Target, the bacterial ribosomal RNA large subunit methyltransferase H: MKRVEILVVGRLKERGLRALCDDYYRRCKQSIEVHEREVSSIEDVARDLERGRRAFVVALDERGEQLTSRDFAARLASWRARADASRLVFLVGGADGLGDALRARADATISLSTMTLAHRVARVVFAEQLYRAVSIQQGAPYHRD

Starting design, a 63-residue minibinder: DDDDDDEEEHFRFTLSLLLSIVKVIYEEGFDEESEEDLESVFEYADNPKIRKAIRDLIKALEE

Computed backbone of the complex, before any changes:
Amino acid sequence: MKRVEILVVGRLKERGLRALCDDYYRRCKQSIEVHEREVSSIEDVARDLERGRRAFVVALDERGEQLTSRDFAARLASWRARADASRLVFLVGGADGLGDALRARADATISLSTMTLAHRVARVVFAEQLYRAVSIQQGAPYHRD
Amino acid sequence: DDDDDDEEEHFRFTLSLLLSIVKVIYEEGFDEESEEDLESVFEYADNPKIRKAIRDLIKALEE
Repeated sequence: MKRVEILVVGRLKERGLRALCDDYYRRCKQSIEVHEREVSSIEDVARDLERGRRAFVVALDERGEQLTSRDFAARLASWRARADASRLVFLVGGADGLGDALRARADATISLSTMTLAHRVARVVFAEQLYRAVSIQQGAPYHRD
Repeated sequence: DDDDDDEEEHFRFTLSLLLSIVKVIYEEGFDEESEEDLESVFEYADNPKIRKAIRDLIKALEE
């Protein structure tokens, strides 16, 4: 799968934070096409997952499996290679998180940080971690040596 | 080396993130949400000098 979808609850209206996320998504372009969609509620997330083609769903949650950047790169490659789904979708919660139902729906639940992050910071951190995973996959100069 | 490049990349990202949060505070004021943002950057930073600067900033904004 070349397309990676991100469903996020809540609008990131702060221009600087939005720009950071978009810059990291843009830097992924050679490897993956990142499609972020901001939805109003976790109910909208659930509706999207029910209406669309079969998705492999990865939830970002502090209680998820802790992954290093190299682990995440390997997992990302594995998830993109799955034949039993046509979408790879990451779920990022808002201030109130994802809720139990969406966590139970997820096919994988991961954490890319050892601590709970404020939701606006978590979104930017995820964007950077996604780019880092792609860079590791490509053998970028600062990751290969 | 790889480790040095990763540390430089983390440092630069952390600074960009911090600057963006400071700008939010400048434009919208210091509140509970922006305090949580700063606390998250504090925990994420790993760099002792950056962590101290963030802690001092939070103290100044609270008083």

The site is mostly helical and centers on the target's hydrophobic L117, V121, V124 and V125, with R120 and R132 at its edges. Binder helix 1 sets F13 against target Y24, V124, V125 and E128, and D6 forms a salt bridge with target R132. From binder helix 2, E33 and D37 pair with target R120, while S40 and Y44 pack on the hydrophobic patch. All structures and binding outcomes here are computed, not measured. Each variant is compared with its parent, the best design up to that point.

S16R/Y44W is predicted to boost binding. Binder Y44 touches only target V125, whereas the larger indole of W44 also reaches S113 and Q129. On helix 1, R16 keeps the serine's contact with target L20 and adds a salt bridge to D23, although it lies near the like-charged R27. Either the wider packing or the new charge pair could account for the gain. This variant becomes the parent.

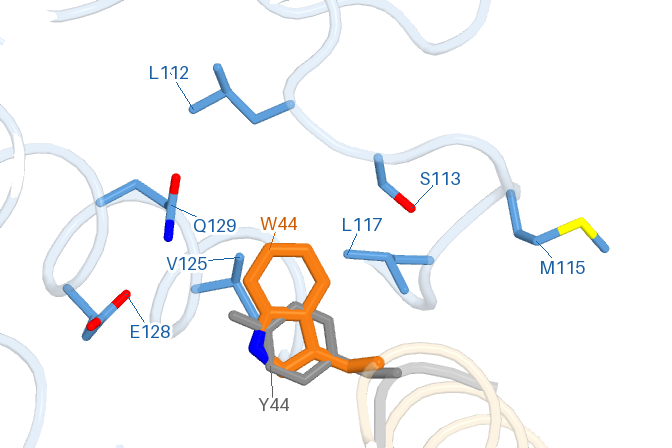
Y44W near target S113, V125 and Q129, with the old side chain gray, the new one orange and target residues blue. Only one of the repeated predictions is pictured each time, with dashes for its possible hydrogen bonds; the description keeps to bonds found in a majority of the models.

With E9V/S20W, predicted affinity falls. Binder E9 packs on target Y142 and H143 and hydrogen bonds to the histidine, while the short, nonpolar valine only grazes E128 and R132. W20 adds target G16 to the serine's contact with L17, apparently without enough benefit to compensate.

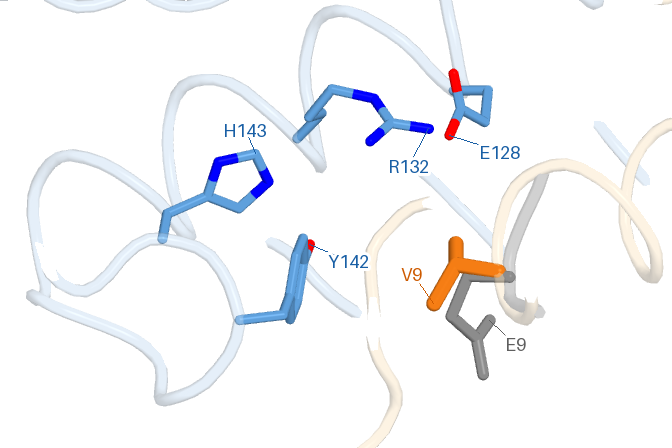
E9V with target E128, R132, Y142 and H143.

F13M/D37W is far less likely to bind, by the model. It removes both the aromatic ring lying on target Y24, V124, V125 and E128 and the aspartate paired with target R120. No reliable complex is predicted, so the damage cannot be traced to particular new contacts.

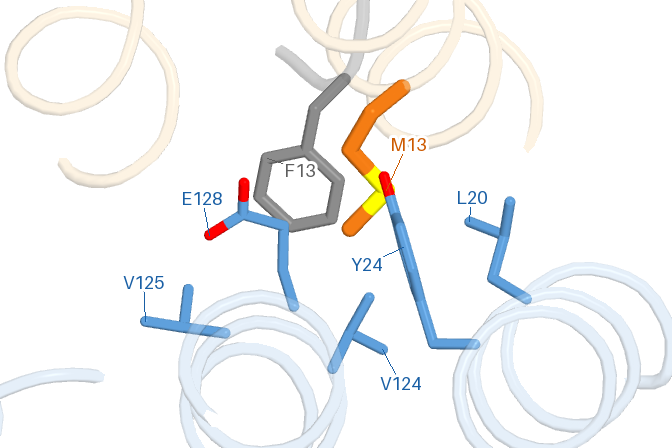
F13M with target L20, Y24, V124, V125 and E128.

E33D/S40R is predicted to diminish binding sharply. Although still acidic, the shorter D33 loses the hydrogen bond to target H119 and the salt bridge to R120. Binder S40 fits against target L117 and V121 and hydrogen bonds to the A118 backbone; R40 gives up L117 and that bond, lying instead on M115, H119 and V121. Binder E43 also loses target M115. Reach at position 33 and compactness at 40 may both matter.

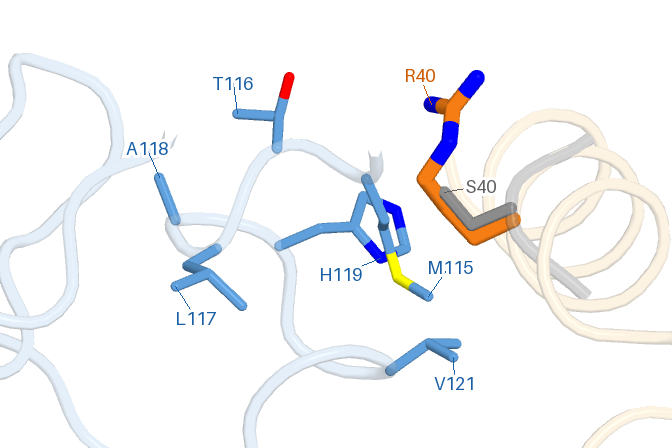
S40R beside the target stretch from M115 to H119, and V121.

E9A/W44Y leaves predicted affinity about the same. A9 still touches target Y142 but loses H143, and the restored tyrosine retreats to V125 alone. Binder D6 loses its salt bridge, while binder E8 and R12 pick up target R144, which may offset the losses. The parent is retained with W44, although tryptophan does not appear indispensable.

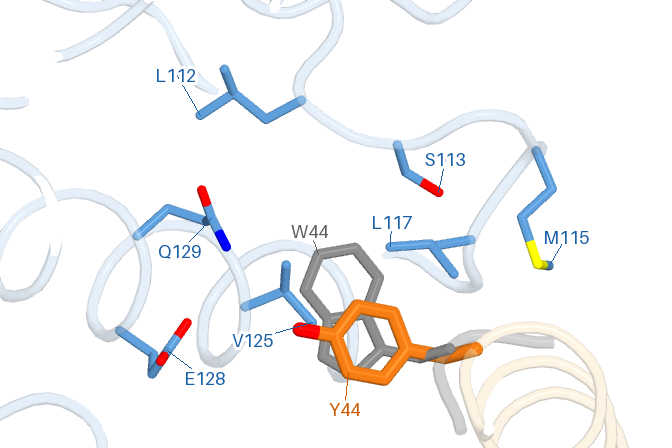
W44Y near target S113, L117, V125 and Q129.

D5I/E43D also has little effect on predicted binding. Binder D5 packs on target H143 and pairs with R144, whereas isoleucine merely brushes Y142. D43 packs on target M115 just as the glutamate does. The salt bridge at the binder's N-terminus thus seems dispensable, perhaps because it is peripheral and exposed to water. Neither substitution is kept.

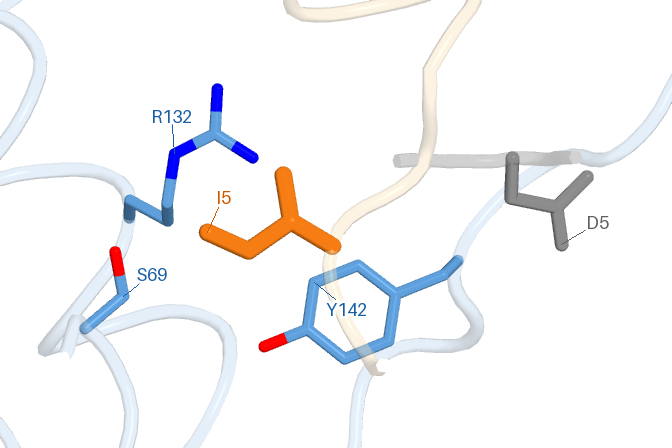
D5I with target S69, R132 and Y142, the old binder laid onto the new pose.

For E9M/R16F, predicted affinity drops. M9 keeps target Y142 but not the hydrogen bond to H143. F16 makes no stable contact, forfeiting the arginine's packing on target L20 and its salt bridge to D23. Since E9A/W44Y sheds the same hydrogen bond without a net cost, position 16 is a plausible source of the decline, though it is not tested alone.

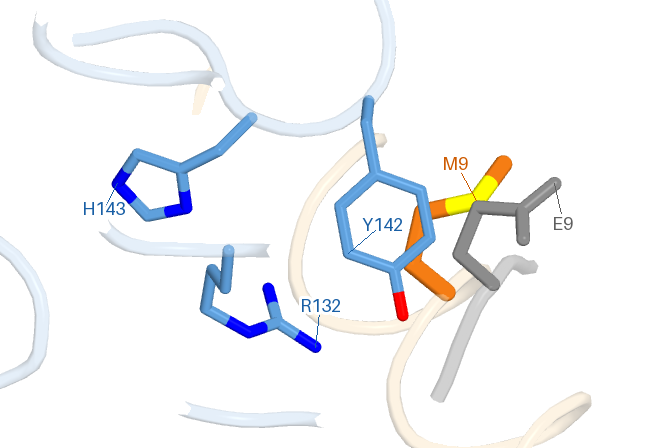
E9M with target R132, Y142 and H143.

I21L/S40G is less likely to bind than the parent, by the model. L21 packs on target L17, which the isoleucine only skims. G40, however, has no hydroxyl to bond with the target A118 backbone and almost loses L117 and V121. Glycine also tends to destabilize helices, so being small is probably not sufficient at this position.

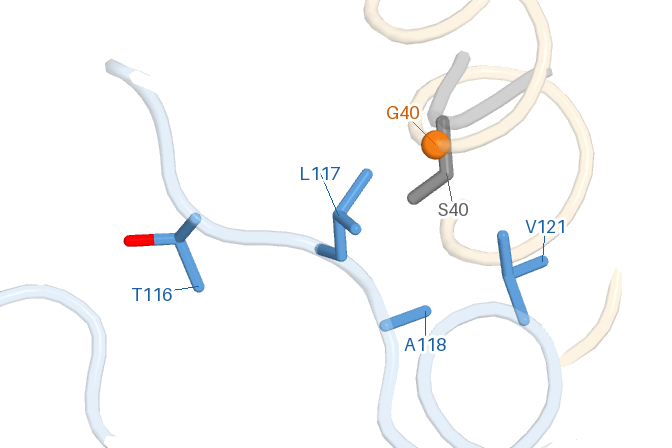
S40G with target T116, L117, A118 and V121.

D6A/F13M is predicted to weaken binding. Alanine cannot maintain the salt bridge to target R132. M13 stays on target V124, V125 and E128 but loses Y24, suggesting that a flexible chain only partly replaces the ring. A new salt bridge between binder E9 and target R27 does not rescue the variant. The milder decline than with F13M/D37W hints that D37W contributes to that larger loss.

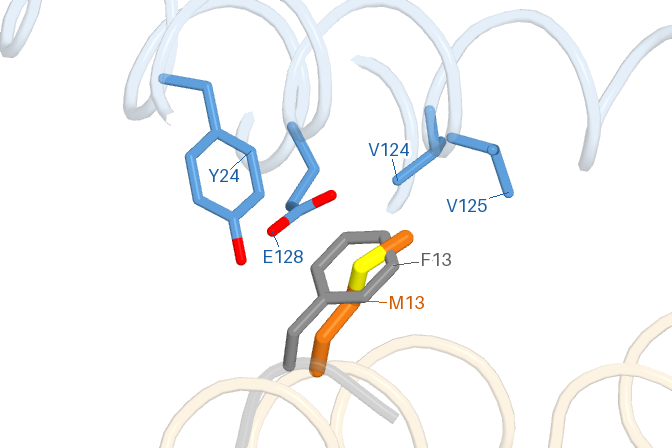
F13M with target Y24, V124, V125 and E128.

With E9A/A60K, predicted affinity rises. Neither A9 nor K60, on binder helix 3, makes a steady target contact, but the pose shifts. Binder H10 and T14 now hydrogen bond to target R132, and D6 leaves that arginine for R70. Binder F13 moves to target Y131, R132 and S135, and binder L17 takes over its former place on Y24, V124, V125 and E128. The gain probably reflects this rearrangement, but the contacts do not show how the substitutions cause it, and E9A brings no net gain when paired with W44Y. This variant is the new parent.

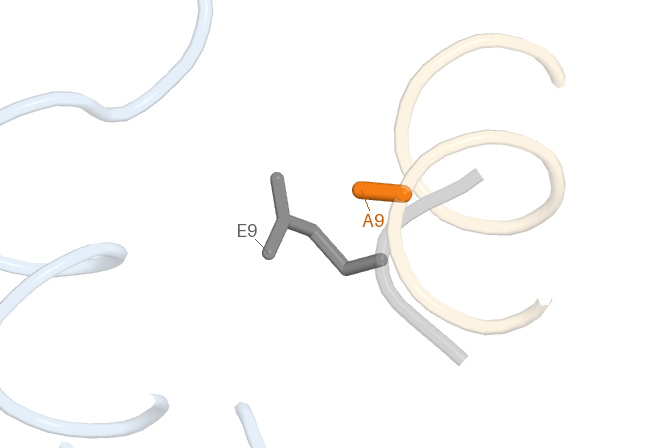
E9A, with the old binder laid onto the new pose and no target residue close enough to be drawn.

I21Y/E43T is predicted to diminish binding severely. In the new parent, binder I21 packs on target V121 and V124, and E43 lies on M115. The variant yields no dependable pose. A bulky, polar-tipped tyrosine may fit poorly against the valines, and the β-branched threonine is less suited to a helix than glutamate.

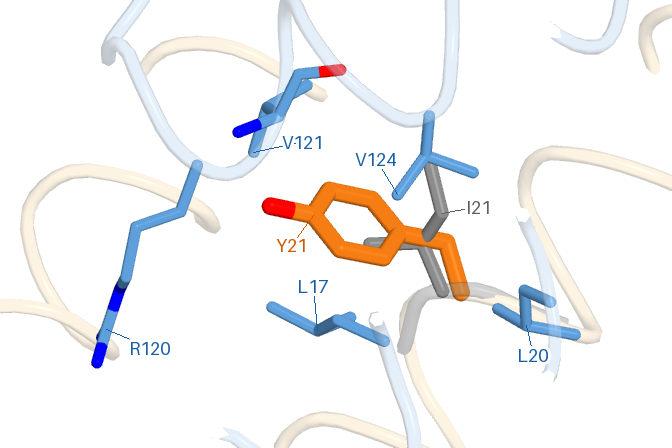
I21Y near target L17, L20, V121 and V124, the variant laid onto the parent's pose.

For E28P/D37L, predicted affinity falls steeply. Binder E28 hydrogen bonds to the backbone of target R15 and G16; proline loses that hold and may distort helix 1. L37 touches target R120 but cannot pair with its charge, and it loses V121. The pose shifts, returning binder F13 to its old site and breaking the bonds from H10 and T14 to target R132.

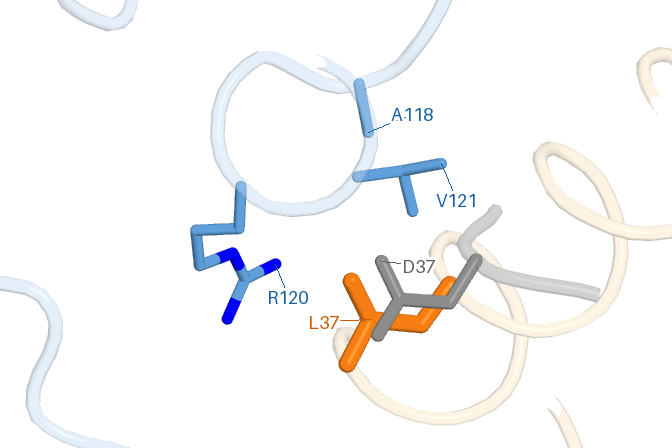
D37L with target A118, R120 and V121.

F13N/S20W is much less likely to bind, by the model. The binder again moves, with N13 hydrogen bonding to target D23 and Y24 in place of the ring's packing on Y131, R132 and S135. W20 spreads over target E14, G16 and L17 instead of L20. Binder D6 loses target R70, T14 loses R132, and binder L17 loses Y24. The new contacts seem a poor exchange for the parent's arrangement.

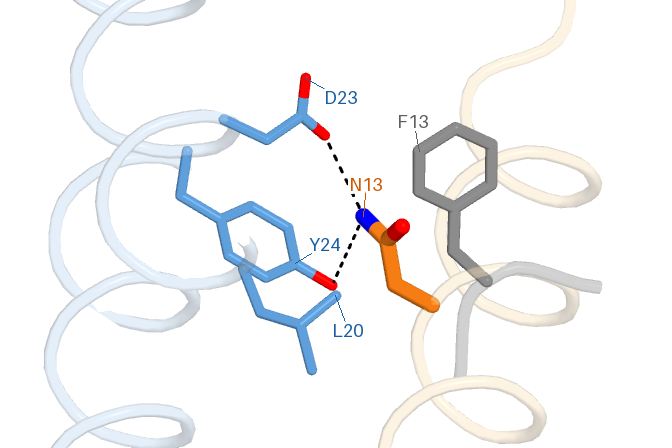
F13N with target L20, D23 and Y24, the old binder laid onto the new pose.

L17M/D37Q lowers predicted affinity greatly, despite looking conservative. M17 retains target V124, V125 and E128 but loses Y24, as methionine did from position 13. Q37 still packs on target R120 and V121, but its neutral amide cannot form the salt bridge. Binder V24 also loses target L20. Shape at position 17 and charge at 37 are both possible causes.

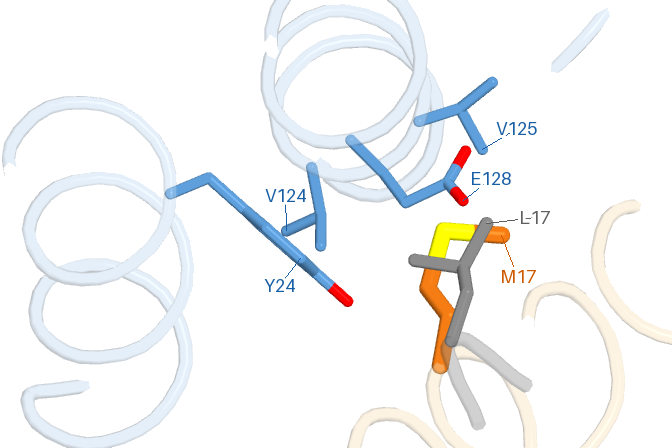
L17M with target Y24, V124, V125 and E128.

H10F/E33Y is predicted to impair binding heavily, and the model finds no credible pose. Phenylalanine cannot reproduce the hydrogen bond from binder H10 to target R132. Tyrosine removes the repulsion between binder E33 and target E14, but also the salt bridge to R120. Both arginines appear to be better served by their existing partners.

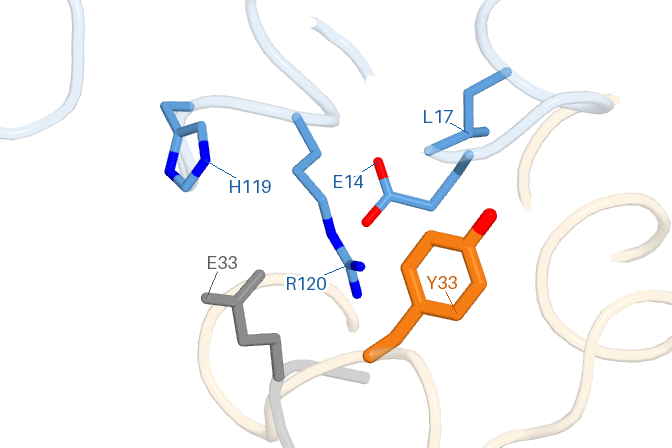
E33Y with target E14, L17, H119 and R120, the variant laid onto the parent's pose.

Under R16D/E28D, predicted affinity is essentially unchanged. In the parent's shifted pose, binder R16 no longer pairs with target D23 and just sits near the like-charged R27, so reversing its charge may cost little; D16 only grazes Y24. D28 keeps the backbone bond to target G16 but loses R15, and binder L17 loses target V124. Relief of repulsion could balance these losses, and the parent stays.

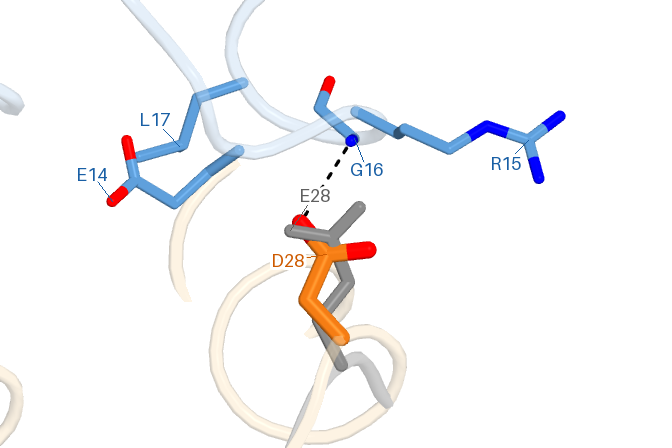
E28D with target E14, R15, G16 and L17.

With H10Y/E28N, predicted affinity plummets, and no trustworthy complex emerges. The larger tyrosine may be unable to match the bond from binder H10 to target R132. N28 lacks the charge of glutamate and aspartate, which suits the exposed backbone amides at the start of the target helix around G16. The two effects cannot be separated.

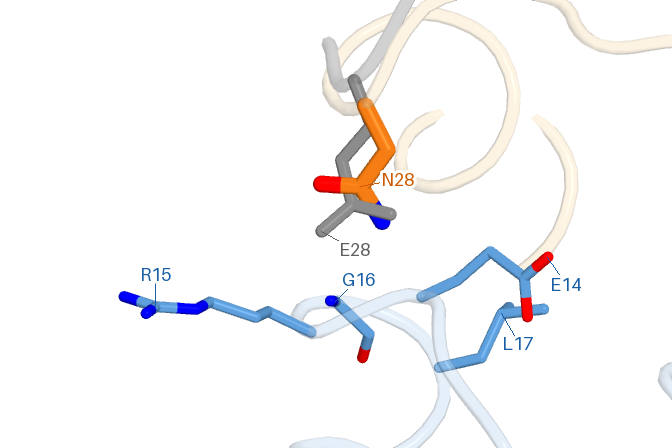
E28N with target E14, R15, G16 and L17.

The best design overall carries E9A/S16R/Y44W/A60K. Its interface is modelled with confidence, and it is predicted to bind far better than the starting design.

Final design: DDDDDDEEAHFRFTLRLLLSIVKVIYEEGFDEESEEDLESVFEWADNPKIRKAIRDLIKKLEE

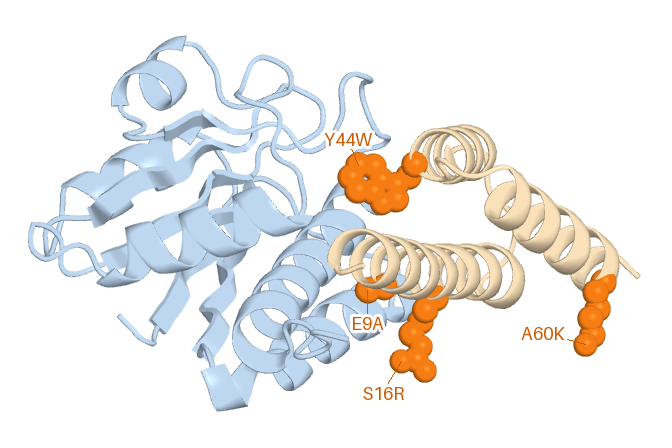
The final complex, with the target pale blue, the binder pale orange and side chains that differ from the start as orange spheres.

Because the substitutions come in pairs, preferences at individual positions remain inferences. The predictions favor a close-fitting hydrophobic center, with binder L17 and I21 on target Y24, V121, V124 and V125, and the F13 ring against Y131, R132 and S135. Binder position 44 suits an aromatic residue, with tryptophan covering more of the target than tyrosine, and position 40 suits a small hydroxyl side chain that can bond to the target A118 backbone.

Around this center, the predictions favor binder E33 and D37 against target R120, the hydrogen-bonding H10 and T14 at target R132, and an acidic residue at 28 facing the target G16 backbone. Binder positions 5 and 16 can tolerate a change of charge, depending on the pose, and position 9 needs no target contact. The models argue against neutralizing D37, shortening or neutralizing E33, replacing F13 or L17 with methionine, putting proline at 28 or glycine or arginine at 40, and introducing large aromatic residues at 10, 20 or 21.